User: The target is a putative transcriptional regulator from Halobacteriales, possibly just one domain of it.

Target sequence: MNDPDPQRFRSLMLADEPGFEDVLTCVFSIQPHESRTYLALLERPNSTTEELARTTGRDRSNVSRSLATLREKGLASRRRHLLDGGGHVYRHEPTPLSEAKALMHRTLDEWCAYVHGRIDEFGE

Starting binder, an 85-residue minibinder: PSKRASRILLKLAAAFRLFLPFESGENVNEGVDFLFEVAEEDDDEEEEVNAHLLAFAEAIKSGNKEKALEALVSLMDIYKEEENQ

Here is the predicted structure of the unmutated complex.
Amino acid sequence: MNDPDPQRFRSLMLADEPGFEDVLTCVFSIQPHESRTYLALLERPNSTTEELARTTGRDRSNVSRSLATLREKGLASRRRHLLDGGGHVYRHEPTPLSEAKALMHRTLDEWCAYVHGRIDEFGE
Amino acid sequence: PSKRASRILLKLAAAFRLFLPFESGENVNEGVDFLFEVAEEDDDEEEEVNAHLLAFAEAIKSGNKEKALEALVSLMDIYKEEENQ
């Protein structure tokens, strides 16, 4: 949450018609490509990193890092799946959209509570 | 959230994120300059929101924590009103 540079959101703040991707980016304090990865995962649950890389047009290592951020923020989880020929692969599940929206509402409530608390402390 | 509510939320998020390092004593000049640029855009639909964003940026630049908090509350109130429509 402590990201002091609003210029990283410059294109979003200047956009005429911000969408849900932009709201995710701002509320969860993630990158636009990470929000796109979450939305891609919502469309294709149970995806591997490689499948998401194809879907989003990004290389695998960048998508892997995006998925780690999404897991840290509570927007994704992963399960290990054994392959028929041995070895394993991770498949990723998105946090359901309704739950992600609840997290966003909670975050906004925390922002409001913080500000009101700071106002209440003023002059003491 | 509606398209207008999303625009307001983005400005609120930027202001809130700048307020935290401002309170901790970090240098926020680049962020303040950017908020001035955003708030000064000629957009009749966003006149009220941009006025509060400008007041916030001016408060941060002058070190006025109370006025910065008042501007944040105003932005939050406008967002909540818009979200309920």

What is the site like?

Expert: It is largely helical, with hydrophobic target residues such as Phe9, Met13, Val27, Trp111, Tyr114 and Val115, and charged ones including Arg10, Asp16, Glu17 and Arg118. Binder helices 1, 2 and 4 face it. All structures and binding outcomes here are computed, not measured.

User: Each round edits the best binder so far, the parent, and the contacts named are target residues. What about methionine in place of Leu9, glutamine in place of Glu37 and leucine in place of Val38?

Expert: Leu9 rests on Val23, Val27 and Leu108, Glu37 forms a salt bridge with Arg10, and Val38 touches Met13. Predicted binding is weaker, with no reliable pose. Altered packing or the missing charge could be responsible.

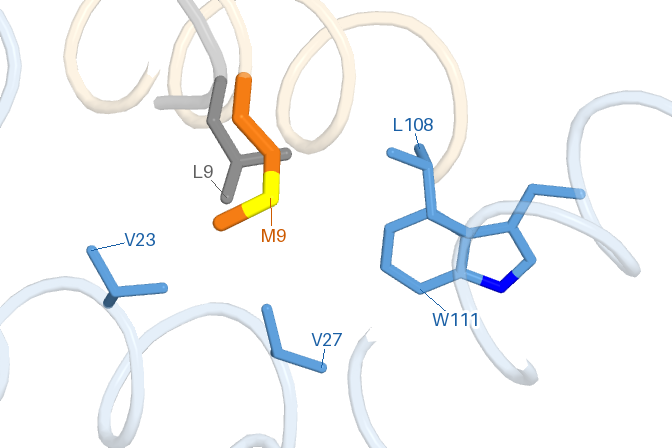
Methionine in place of Leu9 near Val23, Val27 and Leu108, with the old side chain gray, the new one orange and target residues blue. Throughout, dashed lines are the polar contacts of just the one model drawn; the discussion ignores those that don't recur across predictions.

User: Valine in place of both Leu18 and Leu20?

Expert: On helix 1, Leu18 grazes Pro6 and Leu20 lies against Tyr114. Predicted binding weakens, and the binder's placement is uncertain. Valine is shorter and less suited to helices, and either property could matter.

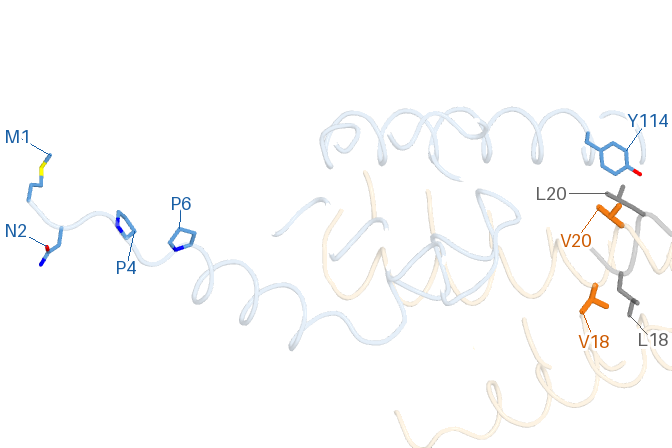
Valine in place of Leu18 and Leu20, near Pro6 and Tyr114.

User: Methionine in place of Pro21?

Expert: Pro21, on helix 1, only brushes Pro4. Predicted binding is much stronger, making this the parent. Met21 reaches Asp5, and binder Glu23 now packs against Tyr114. Removing proline may also relax the helix by restoring a backbone hydrogen-bond donor.

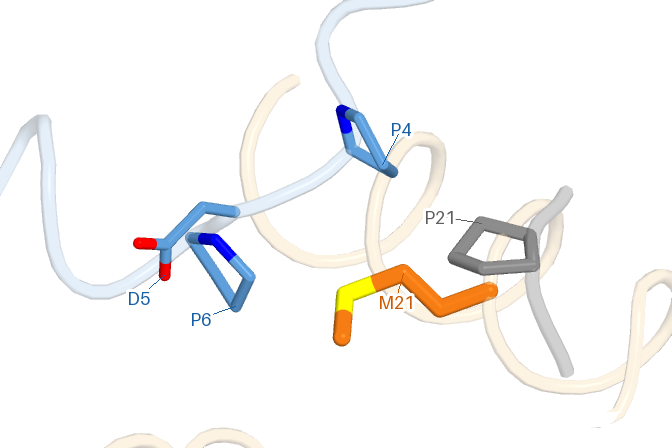
Methionine in place of Pro21, near Pro4 and Asp5.

User: Leucine in place of Ala14, glutamine in place of Arg17 and arginine in place of Leu20?

Expert: Ala14 touches Met13, and Leu20 touches Met1 and Tyr114. Arg17 lies on Asp3, Pro4 and Phe9 and hydrogen-bonds to the Cys26 backbone. The result is far weaker predicted binding. Leu14 adds Pro6, but Gln17 keeps only Phe9 and Arg20 only Tyr114. Those losses may contribute, though no edit is isolated.

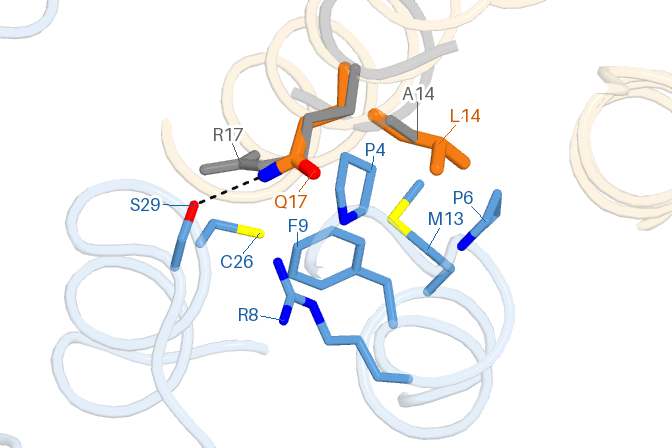
Leucine in place of Ala14 and glutamine in place of Arg17, near Pro6, Phe9, Met13 and Cys26.

User: Glutamate in place of Phe34?

Expert: Phe34, on helix 2, covers Gln7, Arg10 and Met13. Predicted binding is stronger, and the edit is kept. Glu34 touches just Arg10, while binder Leu35 gains Met13 and binder Ala14 gains Phe9. Losing the bulky ring perhaps lets these neighbors settle closer.

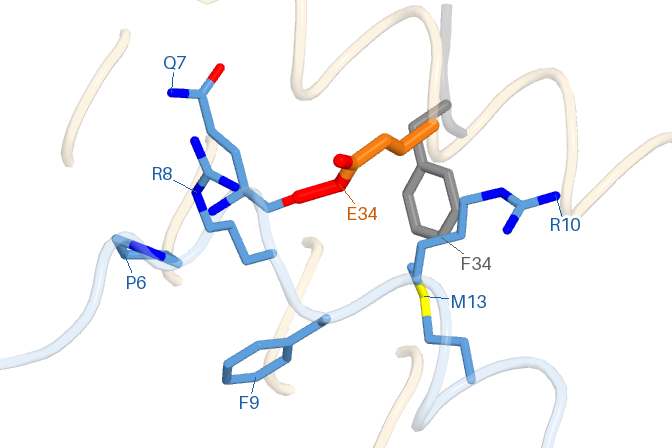
Glutamate in place of Phe34, near Gln7, Arg10 and Met13.

User: Aspartate in place of Glu23, isoleucine in place of Leu69 and leucine in place of Glu83?

Expert: Glu23 hydrogen-bonds to Tyr114 and pairs with Arg118. On helix 4, Leu69 contacts Val115, Arg118, Ile119 and Phe122, while Glu83 skims His105. Predicted binding becomes much weaker, without a dependable pose. One possibility is that aspartate is too short to reach Glu23's partners.

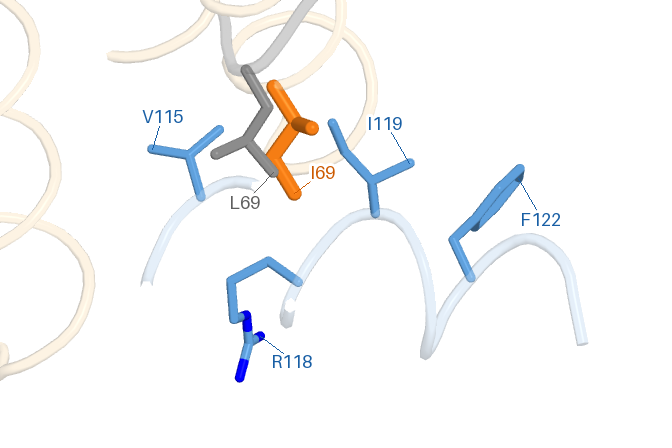
Isoleucine in place of Leu69, near Val115, Arg118, Ile119 and Phe122.

User: Aspartate in place of Glu37 and valine in place of Leu69?

Expert: Glu37 pairs with Arg10, and Leu69 spans the patch from Val115 to Phe122. Predicted binding is about the same, so the parent stays. Asp37 preserves the salt bridge. Val69 retains only Phe122, but binder Phe19 and Lys65 now lean on Arg118, possibly compensating.

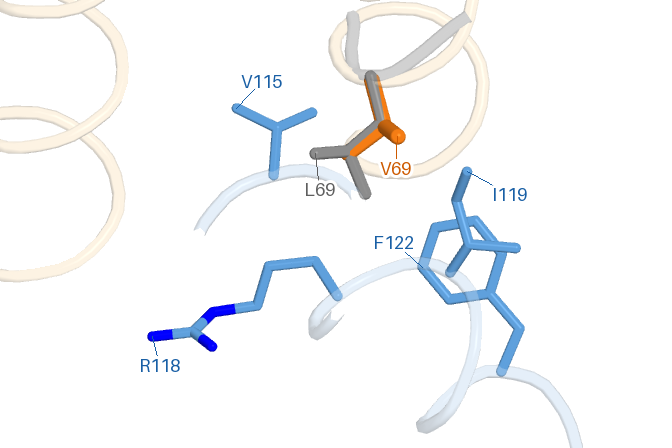
Valine in place of Leu69, near Val115, Ile119 and Phe122.

User: Arginine in place of Lys3 and leucine in place of Glu66?

Expert: Lys3 forms a salt bridge with Glu17, and Glu66 hardly reaches Phe122. Together the edits give stronger predicted binding and are carried forward. Arg3 hydrogen-bonds to the Asp16 backbone, and Leu66 offers Phe122 a hydrophobic partner. Binder Arg7 also bonds to the Ala15 backbone, and binder Glu41 pairs with Arg10. Either edit could be helping.

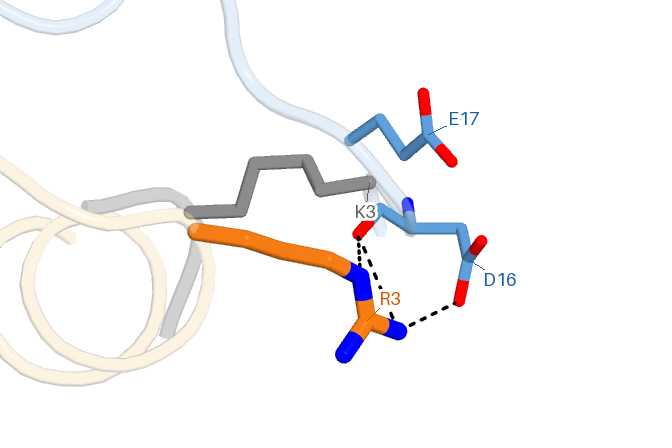
Arginine in place of Lys3, near Asp16 and Glu17.

User: Leucine in place of Glu23, valine in place of Glu34 and isoleucine in place of Val38?

Expert: Glu23 holds Tyr114 and Arg118, Glu34 touches Arg10, and Val38 sits on Met13 and Leu14. Predicted binding is far weaker, and no trustworthy pose emerges. Leucine cannot make Glu23's polar bonds, a plausible cause among several.

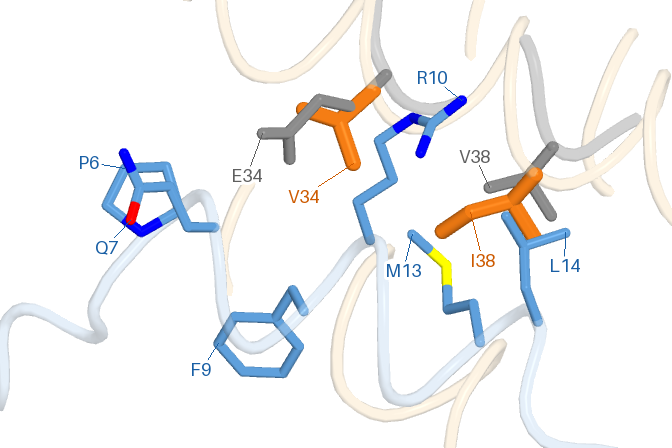
Valine in place of Glu34 and isoleucine in place of Val38, overlaid on the parent's pose near Arg10, Met13 and Leu14.

User: Alanine in place of Leu10 and isoleucine in place of Val38?

Expert: Leu10 nestles among Leu12, Pro18, Asp22 and Cys26, and Val38 meets Met13 and Leu14. Much weaker binding is predicted, with the pose unresolved. Alanine probably leaves a cavity, although Ile38 is shared with the previous round and is also suspect.

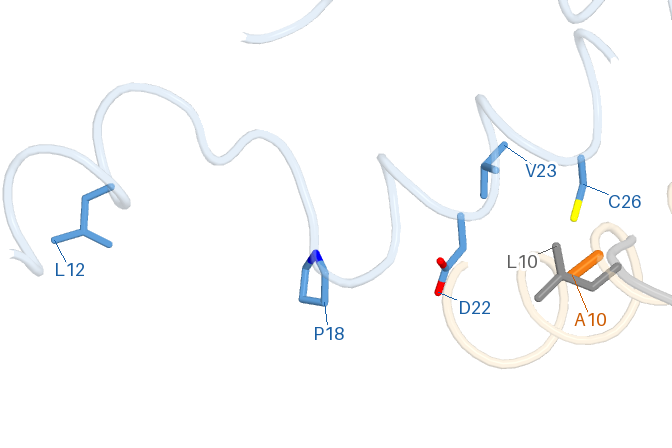
Alanine in place of Leu10, near Leu12, Pro18, Asp22 and Cys26.

User: Tyrosine in place of Phe16 and glutamine in place of Arg17?

Expert: Phe16 lies against Trp111, Tyr114 and Val115. Arg17 touches Phe9 and hydrogen-bonds to Ser29 and the Cys26 and Val27 backbones. Predicted binding barely changes, and neither edit is kept. Tyr16 makes the same contacts, and Gln17 retains Phe9 and Ser29. The backbone bonds seem dispensable, shifting suspicion for the earlier loss with Gln17 toward Leu14 or Arg20.

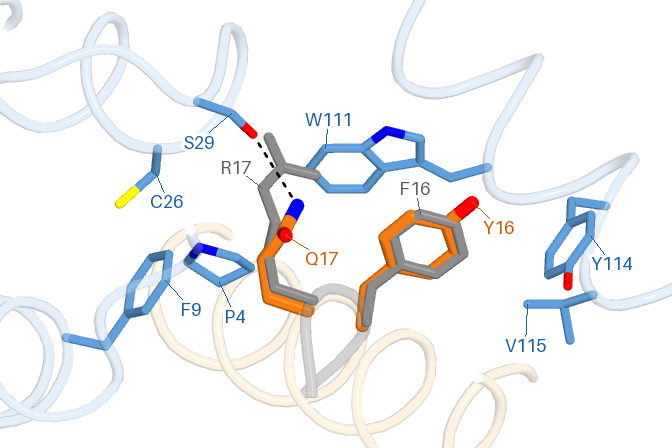
Tyrosine in place of Phe16 and glutamine in place of Arg17, near Phe9, Ser29, Trp111 and Tyr114.

User: Serine in place of Arg3, with tyrosine in place of Phe16?

Expert: Arg3 bonds to the Asp16 backbone, and Phe16 occupies the Trp111 patch. Predicted binding stays level, as does the choice of parent. Tyr16 keeps its patch and Ser3 keeps the backbone bond, suggesting that position 3 needs no positive charge.

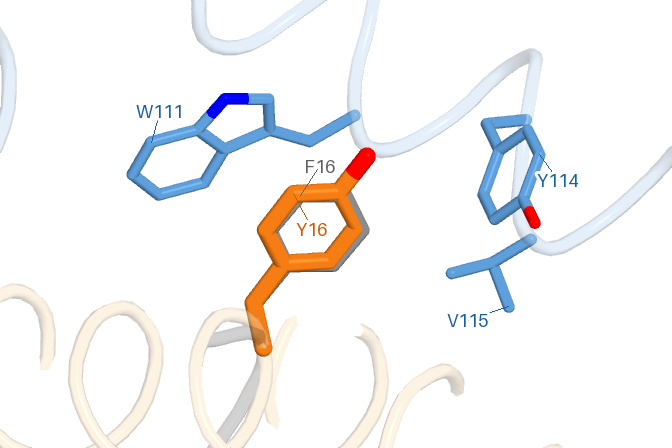
Tyrosine in place of Phe16, near Trp111, Tyr114 and Val115.

User: Serine in place of Leu9, isoleucine in place of Leu35 and glutamine in place of Val38?

Expert: Leu9 covers Val27 and Leu108, Leu35 touches Met13, and Val38 touches Met13 and Leu14. Predicted binding is drastically weaker, leaving no credible pose. Serine and glutamine bring polar groups to hydrophobic surfaces, which is likely costly.

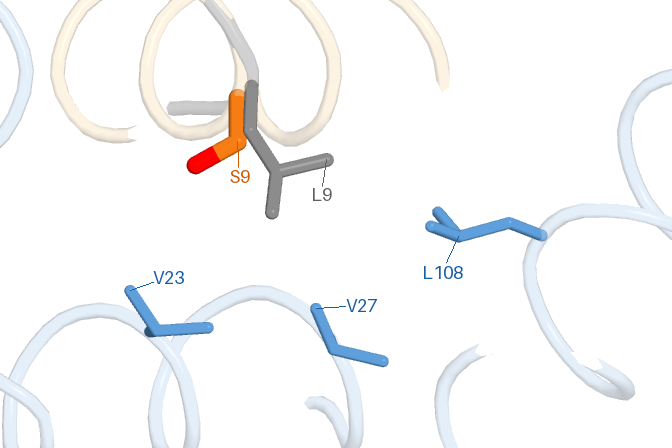
Serine in place of Leu9, overlaid on the parent's pose near Val23, Val27 and Leu108.

User: Tyrosine in place of Phe16 by itself?

Expert: Phe16 contacts Trp111, Tyr114 and Val115. Predicted binding is essentially unchanged, and the parent remains. Tyrosine meets the same residues, so the ring apparently does the work and the hydroxyl adds little.

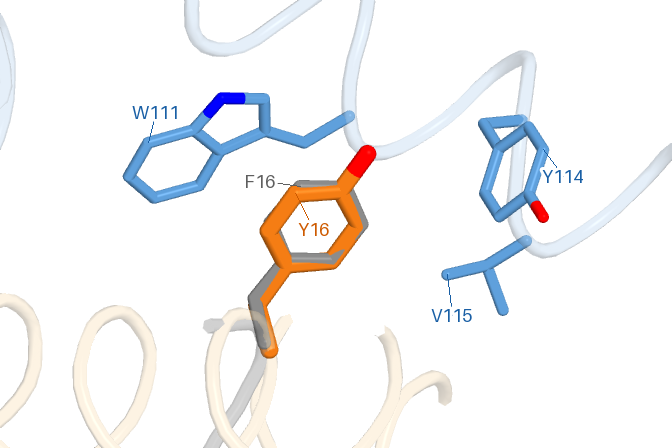
Tyrosine in place of Phe16, beside Trp111, Tyr114 and Val115.

User: Lysine in place of Arg3?

Expert: Arg3 hydrogen-bonds to the Asp16 backbone. This reversal makes predicted binding weaker. Lys3 returns to Glu17, and binder Glu41 loses its salt bridge with Arg10. Since arginine and serine both bond to Asp16, that bond seems more useful than pairing with Glu17.

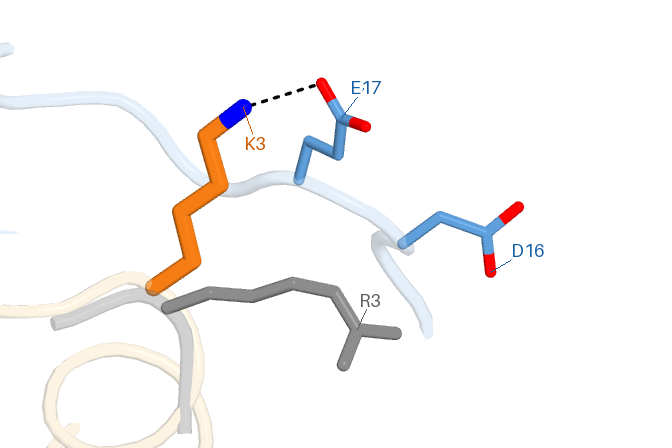
Lysine in place of Arg3, near Asp16 and Glu17.

User: Serine in place of Arg3, glutamine in place of Ala13 and isoleucine in place of Met76?

Expert: Arg3 bonds to Asp16, Ala13 tucks against Cys26 and Trp111, and Met76 contacts Trp111, Cys112 and Val115. Predicted binding is much weaker, and the pose cannot be trusted. Ser3 is tolerated in an earlier round, so crowding by Gln13 or a poor fit of branched Ile76 seems likelier.

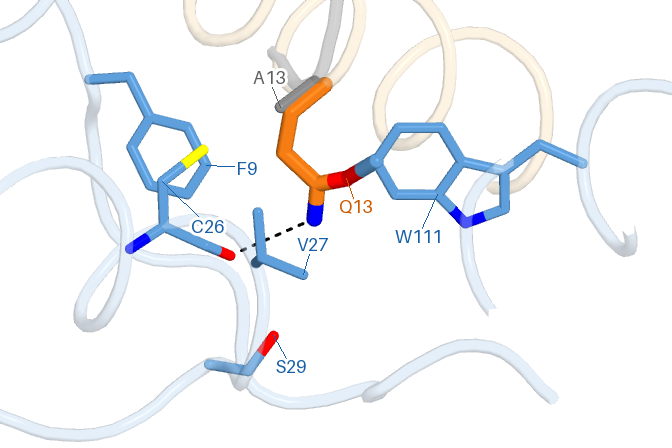
Glutamine in place of Ala13, near Cys26 and Trp111.

User: Tyrosine in place of Glu41 and arginine in place of Glu83?

Expert: Glu41 pairs with Arg10, and Glu83 just grazes His105. Predicted binding comes out weaker. Arg83 gains a hydrogen bond and packing with His105, but Tyr41 finds no lasting partner, and binder Arg7 releases Ala15. The losses may outweigh the gain.

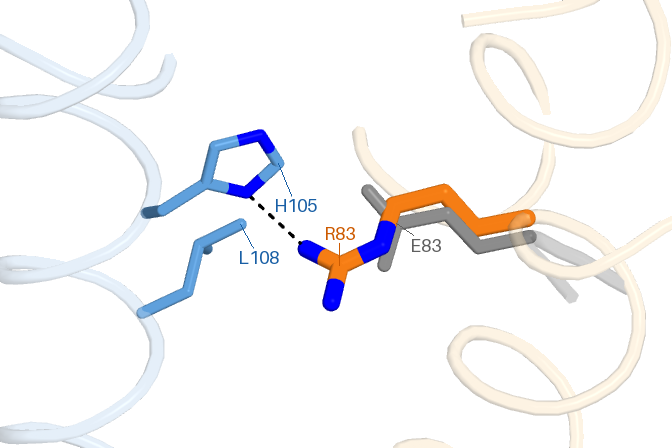
Arginine in place of Glu83, near His105 and Leu108.

User: Phenylalanine in place of Ala14, tyrosine in place of Phe16 and valine in place of Glu34?

Expert: Ala14 touches Phe9 and Met13, Phe16 sits on Trp111, Tyr114 and Val115, and Glu34 touches Arg10. Predicted binding is stronger, and all three edits are kept. Phe14 and Val34 each add Pro6 to the earlier contacts. Tyr16 is neutral alone, so the gain plausibly comes from this extra hydrophobic packing, though positions 14 and 34 cannot be separated.

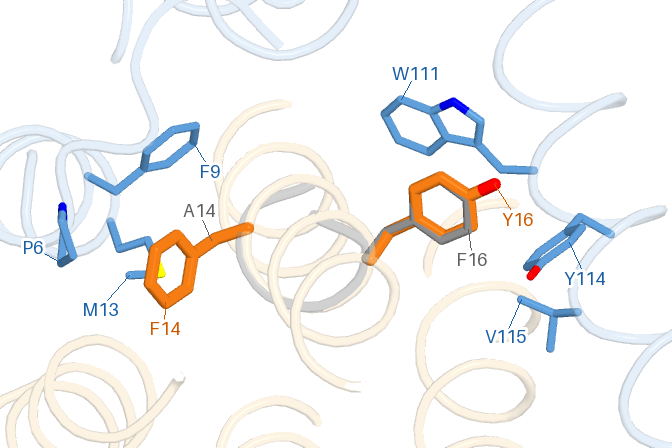
Phenylalanine in place of Ala14 and tyrosine in place of Phe16, near Pro6, Phe9, Met13, Trp111 and Tyr114.

User: Which design is best overall?

Expert: That last one, carrying Arg3, Phe14, Tyr16, Met21, Val34 and Leu66. Its predicted binding is far stronger than the starting binder's, and its interface is confidently modelled.

Best design: PSRRASRILLKLAFAYRLFLMFESGENVNEGVDVLFEVAEEDDDEEEEVNAHLLAFAEAIKSGNKLKALEALVSLMDIYKEEENQ

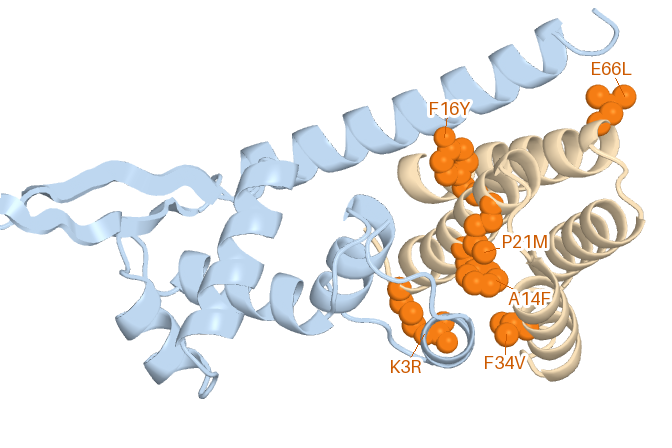
The whole final complex, with the target pale blue, the binder pale orange and side chains that differ from the start as orange spheres.

User: What does this target want from a binder?

Expert: The predictions favor a hydrophobic face on binder helix 1: leucines at 9, 10 and 20, a small residue at 13, and an aromatic ring at 16 against the target's Trp111 and Tyr114. Binder Phe14, Val34, Leu35 and Val38 cover the target's surface from Pro6 to Leu14, while binder Leu66, Leu69 and Met76 follow its helix from Trp111 toward Phe122.

Around that core, they favor binder Glu23 for the target's Tyr114 and Arg118, acids at binder positions 37 and 41 for its Arg10, and arginine or serine at binder position 3 for its Asp16 backbone.

The clearest things to avoid in the binder are proline at 21, phenylalanine at 34 and lysine at 3. Every variant altering binder position 9, 10, 13, 20, 23, 38, 41, 76 or 83 also has weaker predicted binding, but those edits come in combinations, so their individual costs remain uncertain.